Editing a minibinder against a DUF4326 domain-containing protein

Target, a DUF4326 domain-containing protein: METTVVRLRRQGGKVVQDCDVYIGRRCNMGGWNLPESKWANPFKIGTDGTRDEVIQKYYNHIVSKPELISSLHELRGKRLGCWCKPNPCHGDILLYILQQYSNTQS

Starting binder: SAAREYERIFERLAETGDKRAFFRAAFDLNVERREREPSLSRRERRVNAIALTFAAAVARGASPEEALERFRRRLRRLQ

Predicted starting complex, target first:
Amino acid sequence: METTVVRLRRQGGKVVQDCDVYIGRRCNMGGWNLPESKWANPFKIGTDGTRDEVIQKYYNHIVSKPELISSLHELRGKRLGCWCKPNPCHGDILLYILQQYSNTQS
Amino acid sequence: SAAREYERIFERLAETGDKRAFFRAAFDLNVERREREPSLSRRERRVNAIALTFAAAVARGASPEEALERFRRRLRRLQ
Repeated sequence: METTVVRLRRQGGKVVQDCDVYIGRRCNMGGWNLPESKWANPFKIGTDGTRDEVIQKYYNHIVSKPELISSLHELRGKRLGCWCKPNPCHGDILLYILQQYSNTQS
Repeated sequence: SAAREYERIFERLAETGDKRAFFRAAFDLNVERREREPSLSRRERRVNAIALTFAAAVARGASPEEALERFRRRLRRLQ
């Protein structure tokens, strides 16, 4: 089973792209009622640096927290839902981190 | 330099296609640089961030050749 990143979408009041694990910030707009994910990126482009710098900060954030590392197995084989377009985002970092922790098994 | 070390890692990926070795090498270098981060220049920190961006792109399915070219292009824009 392959972990993927998907963009959540609704059309005409219907969910047309859902996810298994939401990885974004709290969202109560556009017909969504999604609580803040523990996988959300707490860093903002501009305030916290360029897009590349924010991505590095997110990586450091995840790998420095044992509780998040121990939870990585929850992401395996799941569709990770966010709002990202083709731009690099924190979901890509989670996929990268999963490559490093591939030995964390069942 | 950090830029040249990362470039070699991306070059090796493009030459061999060996993603397993690539992710290990990229991870190890990022850990080493992160441990030295207080002493790194701003440029060096930006190089680390750029390398991470394109290593993550490989994880998402970008071709090795594309990742190397985009890494090189982004580095040129720093100068």

Every structure here is a computed model, and every statement about binding is a prediction drawn from the modeled interface rather than a measurement.

Round 1. Problem: With the starting design as the current lead, what does R34I do in the binder's helix 2? Solution: It ranks far worse. R34 only grazes target Y59, N60 and V63, yet with isoleucine the binder cannot be placed reliably. Arginine's reach or charge may matter, but such light contacts do not explain the drop.

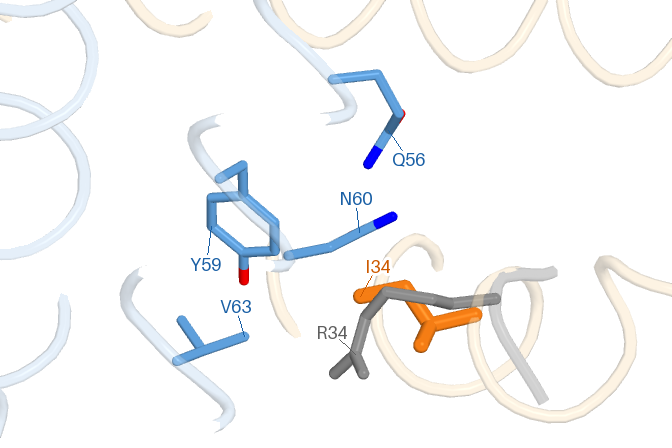
R34I beside target Q56, Y59, N60 and V63, with the old side chain gray, the new one orange and the target's residues blue. The close-ups each come from a single predicted structure, whose polar contacts are dashed; the text counts only contacts that most of the models share.

Round 2. Problem: How does N30W, also in helix 2, fare? Solution: Predicted affinity decreases sharply. N30 hydrogen-bonds to target Q56, whereas the tryptophan variant has no trustworthy placement. The large ring may be too bulky for this position.

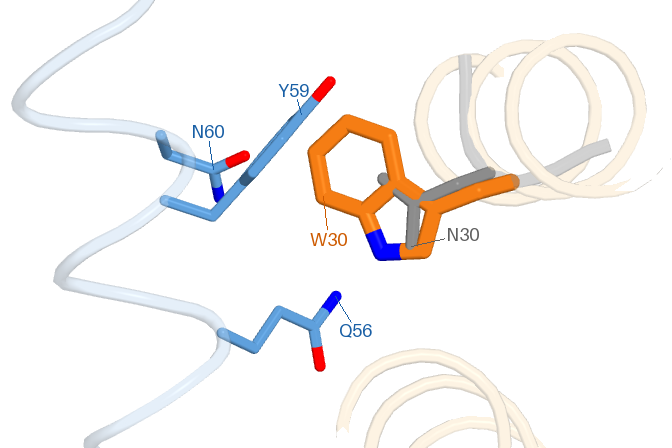
N30W with target Q56, Y59 and N60.

Round 3. Problem: What follows from A26I/R34L, both in helix 2? Solution: The pair ranks far worse, and the modeled complex becomes uncertain. In the current lead, A26 brushes target Y96 and R34 lies lightly against Y59, N60 and V63. Replacing R34 with a hydrophobic residue echoes round 1, but either edit could be responsible.

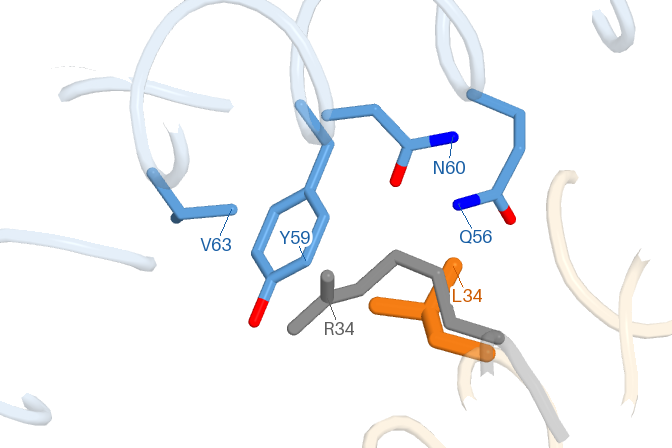
R34L with target Q56, Y59, N60 and V63.

Round 4. Problem: What is the effect of R24V in helix 2? Solution: It is predicted to weaken binding. R24 has only a glancing contact with target Q100, and the valine variant finds no dependable position. Valine is less suited to helices than arginine, but the contacts leave the cause open.

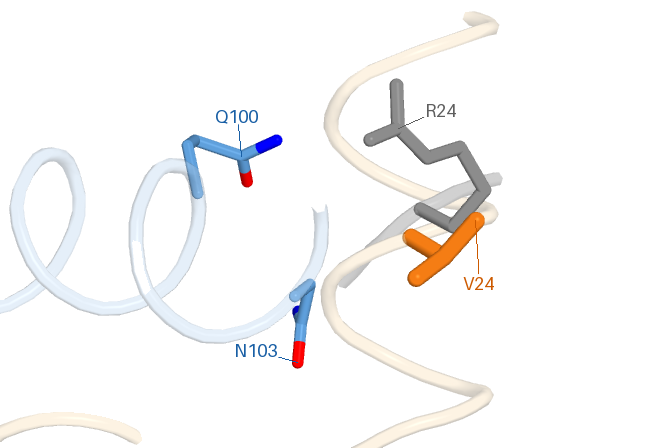
R24V with target Q100 and N103.

Round 5. Problem: In helix 3, how does A55R compare? Solution: It ranks far worse, with no reliable model of the complex. The methyl group of A55 rests against target Y96, and a long, charged arginine probably cannot fit into that space.

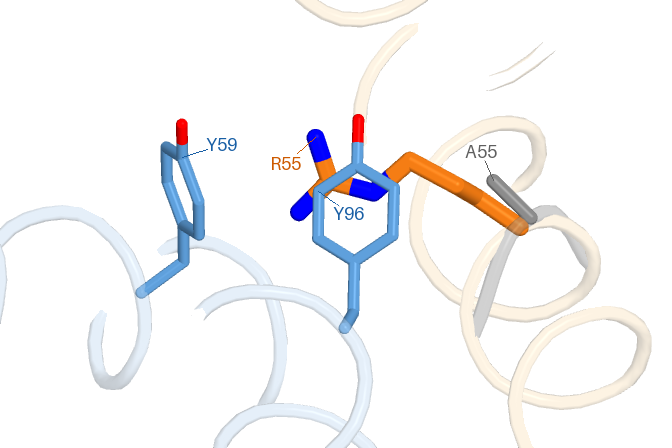
A55R, overlaid on the earlier design's pose, with target Y59 and Y96.

Round 6. Problem: What happens with E37M/A59Y, in helices 2 and 3? Solution: Predicted affinity decreases steeply, and the binder's placement is in doubt. E37 just reaches target N60, while A59 nestles against target L95 and Y96. Crowding by the new tyrosine is plausible, though the edits are not separated.

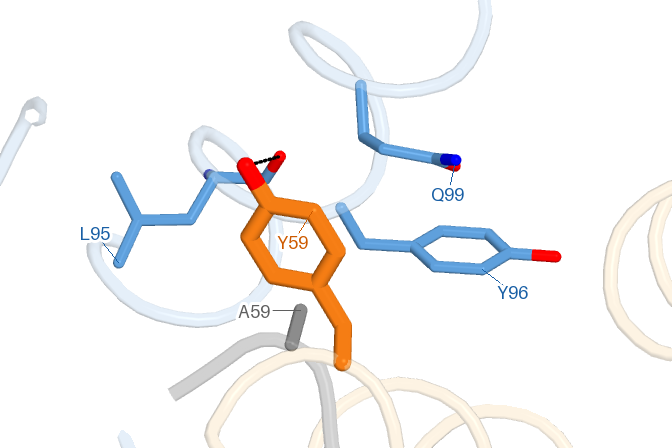
A59Y with target L95, Y96 and Q99.

Round 7. Problem: What does T53S do in helix 3? Solution: It ranks worse. Serine keeps threonine's hydrogen bond to target D52 but loses the packing against target P88. Threonine's extra methyl group appears to supply useful nonpolar contact.

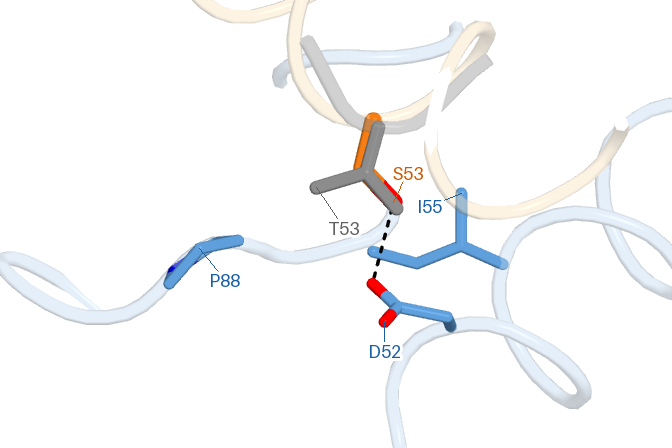
T53S with target D52, I55 and P88.

Round 8. Problem: How does F23N/L52K, spanning helices 2 and 3, fare? Solution: It is predicted to weaken binding greatly, and no convincing complex emerges. F23 lies against target Y96 and Q99, and L52 sits among target I55, Q56, Y59, I93 and Y96. Both edits put polar groups into largely hydrophobic contacts, so either could be costly.

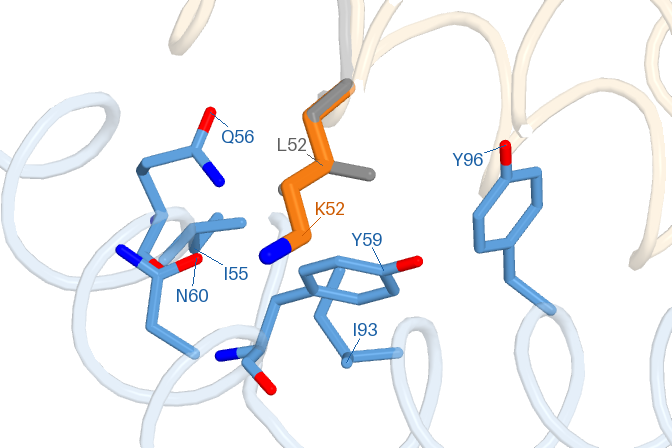
L52K, overlaid on the earlier design's pose, with target I55, Q56, Y59, N60, I93 and Y96.

Round 9. Problem: What comes of F27Y/A55P, in helices 2 and 3? Solution: The variant ranks far worse and cannot be positioned with confidence. F27 touches target Q100 and has a backbone hydrogen bond with target Y96, the residue A55 also meets. Proline may disrupt helix 3, although the added hydroxyl at 27 could contribute too.

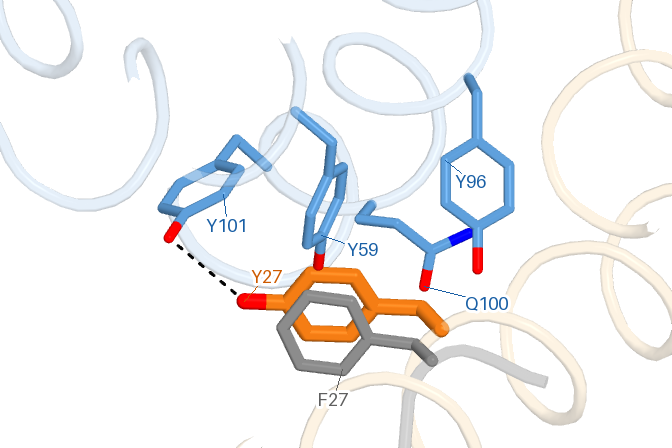
F27Y with target Y59, Y96, Q100 and Y101.

Round 10. Problem: What is the effect of A56G in helix 3? Solution: Predicted affinity increases greatly, and this becomes the current lead. A56 presses against target D92 and I93, while G56 only skims D92 and Y96. Glycine usually costs helix stability, but removing the methyl may let the helix settle closer. Consistent with that, binder T53 now reaches target I55, and binder R60 hydrogen-bonds to the backbone of target P86.

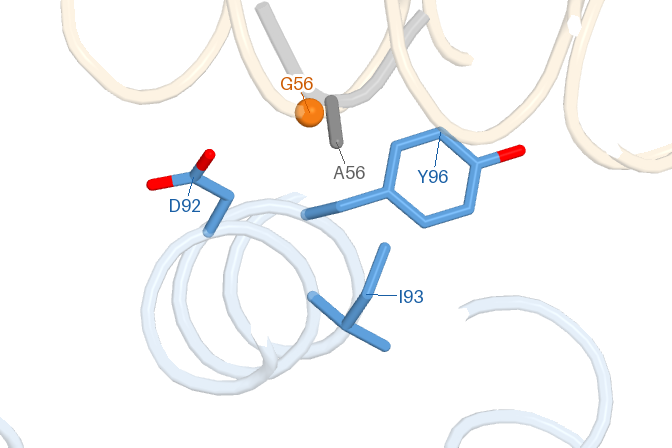
A56G with target D92, I93 and Y96.

Round 11. Problem: With G56 in place, what does T53S do? Solution: It ranks far worse. The hydrogen bond to target D52 and the contact with P88 survive, but packing against target I55 disappears, as does binder R60's bond to the P86 backbone. As in round 7, the hydroxyl alone seems insufficient.

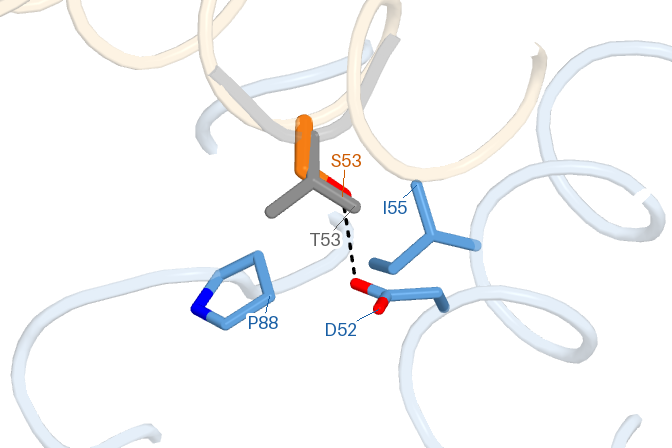
T53S with target D52, I55 and P88.

Round 12. Problem: How does A49G/L52F, both in helix 3, compare? Solution: Predicted affinity decreases. G49 loosens alanine's contact with target D52, and F52 keeps target Q56, Y59 and Y96 but loses I55 and I93. Binder A26 and N48 gain packing, yet F27 loses its hold on target Y96, T53 loses its hydrogen bond to D52, and R60 nears the like-charged target K85. The interface seems to shift, through either edit or both.

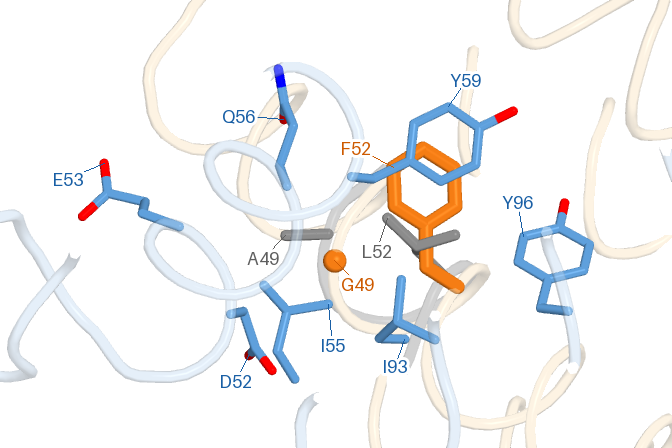
A49G/L52F with target D52, E53, I55, Q56, Y59, I93 and Y96.

Round 13. Problem: What follows from F23I/A49E, in helices 2 and 3? Solution: It ranks far worse, leaving the binding arrangement unresolved. Isoleucine removes the ring that meets target Y96 and Q99, while glutamate puts a negative charge where A49 touches the acidic target D52. Lost packing and repulsion are both possible causes.

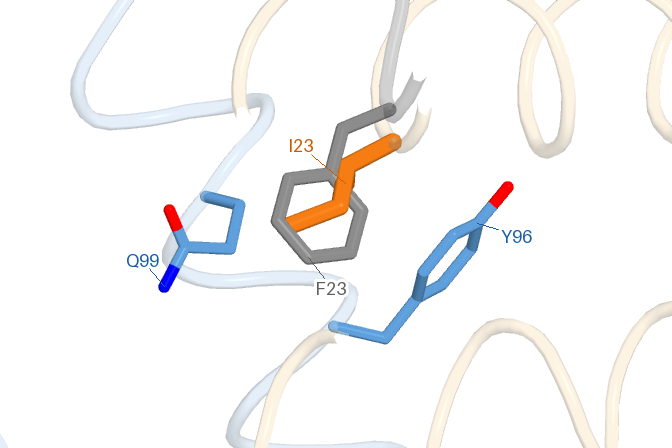
F23I, overlaid on the earlier design's pose, with target Y96 and Q99.

Round 14. Problem: What happens with F23N/G56H, in the same two helices? Solution: The pair is predicted to weaken binding severely, and no placement is reliable. F23's ring is again removed from target Y96 and Q99. Histidine also adds bulk near target D92 and Y96, where even alanine ranks below glycine, but its share of the loss is unknown.

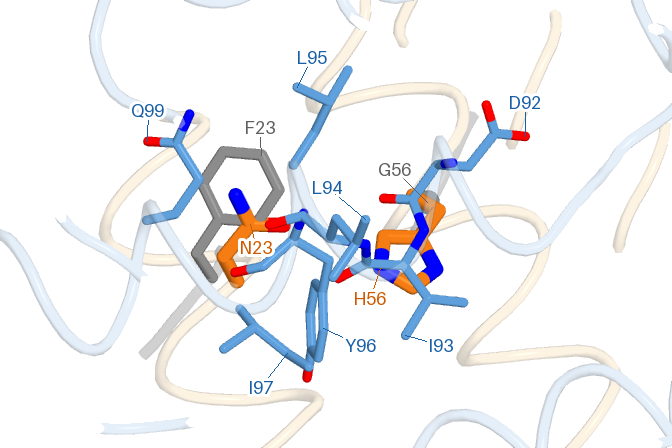
F23N/G56H, overlaid on the earlier design's pose, with target D92, I93, L94, L95, Y96, I97 and Q99.

Round 15. Problem: What does N30Q do in helix 2? Solution: It ranks better and is carried forward as the current lead. N30 by now only brushes target Q56, Y59 and Y96, and Q30 likewise brushes Q56 and Y96. Binder F27 loses packing on Y96 and R60 loses its bond to target P86, so the contacts do not explain the gain.

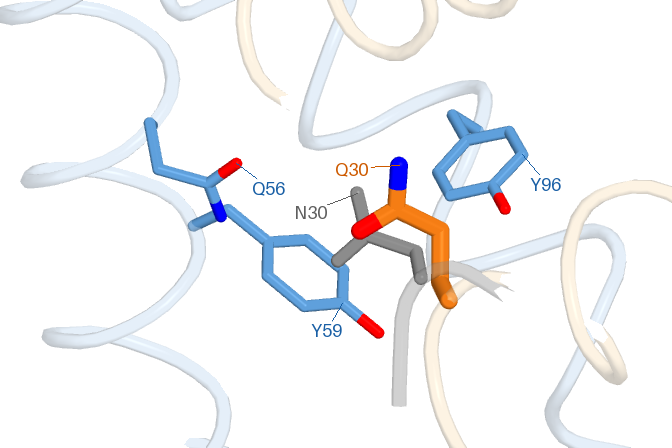
N30Q with target Q56, Y59 and Y96.

Round 16. Problem: At the same position, how does Q30E fare? Solution: Predicted affinity is essentially unchanged, and Q30 stays. Glutamate replaces glutamine's light contacts with packing and a hydrogen bond to target Y59, and binder F23 gains a backbone hydrogen bond with target Q100. The cost of partly burying a charge may offset these additions.

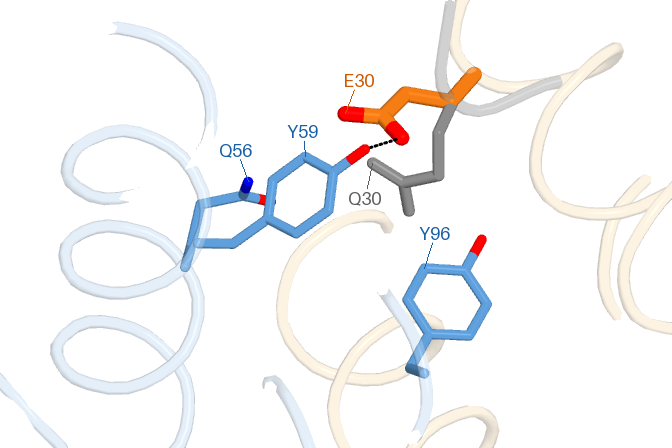
Q30E with target Q56, Y59 and Y96.

Round 17. Problem: What is the effect of V31Q/E37W, both in helix 2? Solution: The pair is predicted to strengthen binding and becomes the current lead. Position 31 has no lasting target contact before or after, but W37 lies against target Q56, where E37 had no stable partner. Binder F27 gains packing with target Y96 and Q99, and R34 with V63. Tryptophan's broad ring is the likelier contributor, though Q31 may help.

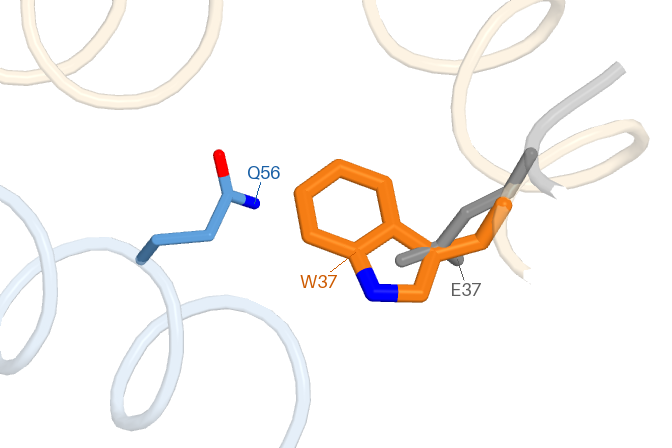
E37W with target Q56.

Round 18. Problem: In helix 3, how does A59Q compare? Solution: It ranks far worse. Glutamine keeps alanine's contact with target L95 but loses Y96. Binder F27 picks up target Y101, and Q30 and Q31 engage target Y59, but A26 parts from Y96, F27 from Q99 and T53 from I55. The longer side chain probably nudges the helices out of their fit.

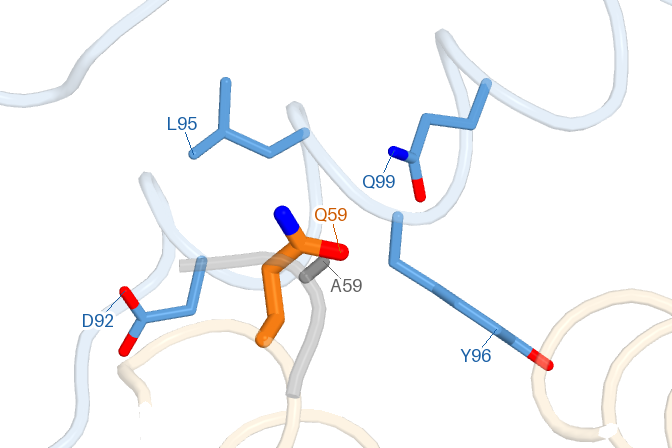
A59Q with target D92, L95, Y96 and Q99.

Round 19. Problem: What does W37L do in helix 2? Solution: Predicted affinity decreases, so W37 stays. Leucine loses tryptophan's contact with target Q56. Binder R60 gains target V5, but F27 loses Q99 and A49 loses its backbone hydrogen bond with Q56. With Q31 held constant, this supports a role for the large ring that hydrophobicity alone does not fill.

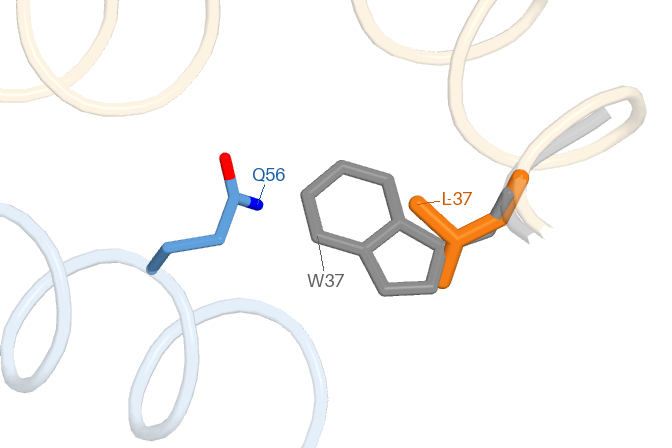
W37L with target Q56.

The best design is that of round 17, carrying N30Q/V31Q/E37W/A56G. It ranks far better than the start, and its interface is modeled with confidence.

Final binder: SAAREYERIFERLAETGDKRAFFRAAFDLQQERRERWPSLSRRERRVNAIALTFAGAVARGASPEEALERFRRRLRRLQ

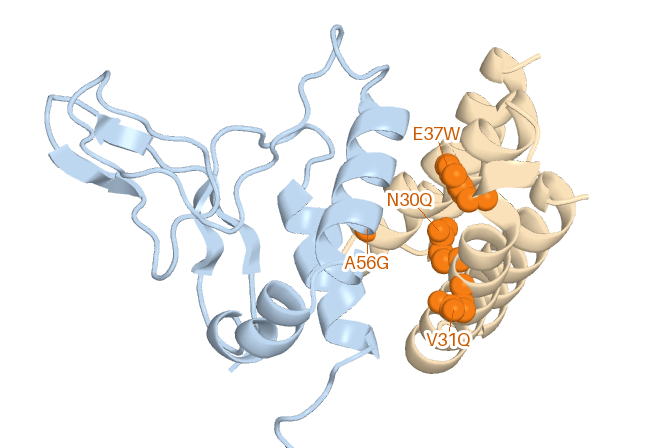
The whole final complex, with the target pale blue, the binder pale orange and the side chains that differ from the start as orange spheres.

The predictions favor a binder whose helix 3 fits closely against the target's helices. Binder L52 fills the patch formed by target I55, Q56, Y59, I93 and Y96, while the small A55 and A59 rest on Y96 and glycine at 56 leaves room near D92. T53 offers a hydroxyl to target D52 and nonpolar contact to I55 and P88. Binder R74 and R60 form salt bridges with target D52 and D92 respectively, though neither is edited here.

On helix 2, the favored design keeps the aromatic F23 and F27 against target Y96 and Q99, arginines at 24 and 34, glutamine or glutamate at 30, and tryptophan at 37 against target Q56. The predictions argue against bulk at binder positions 30, 55 and 59, serine at 53, and branched hydrophobic residues at 24, 34 or 37. Replacing F23 or L52, enlarging G56 or placing an acid at 49 also looks unfavorable, although that evidence comes mostly from paired edits.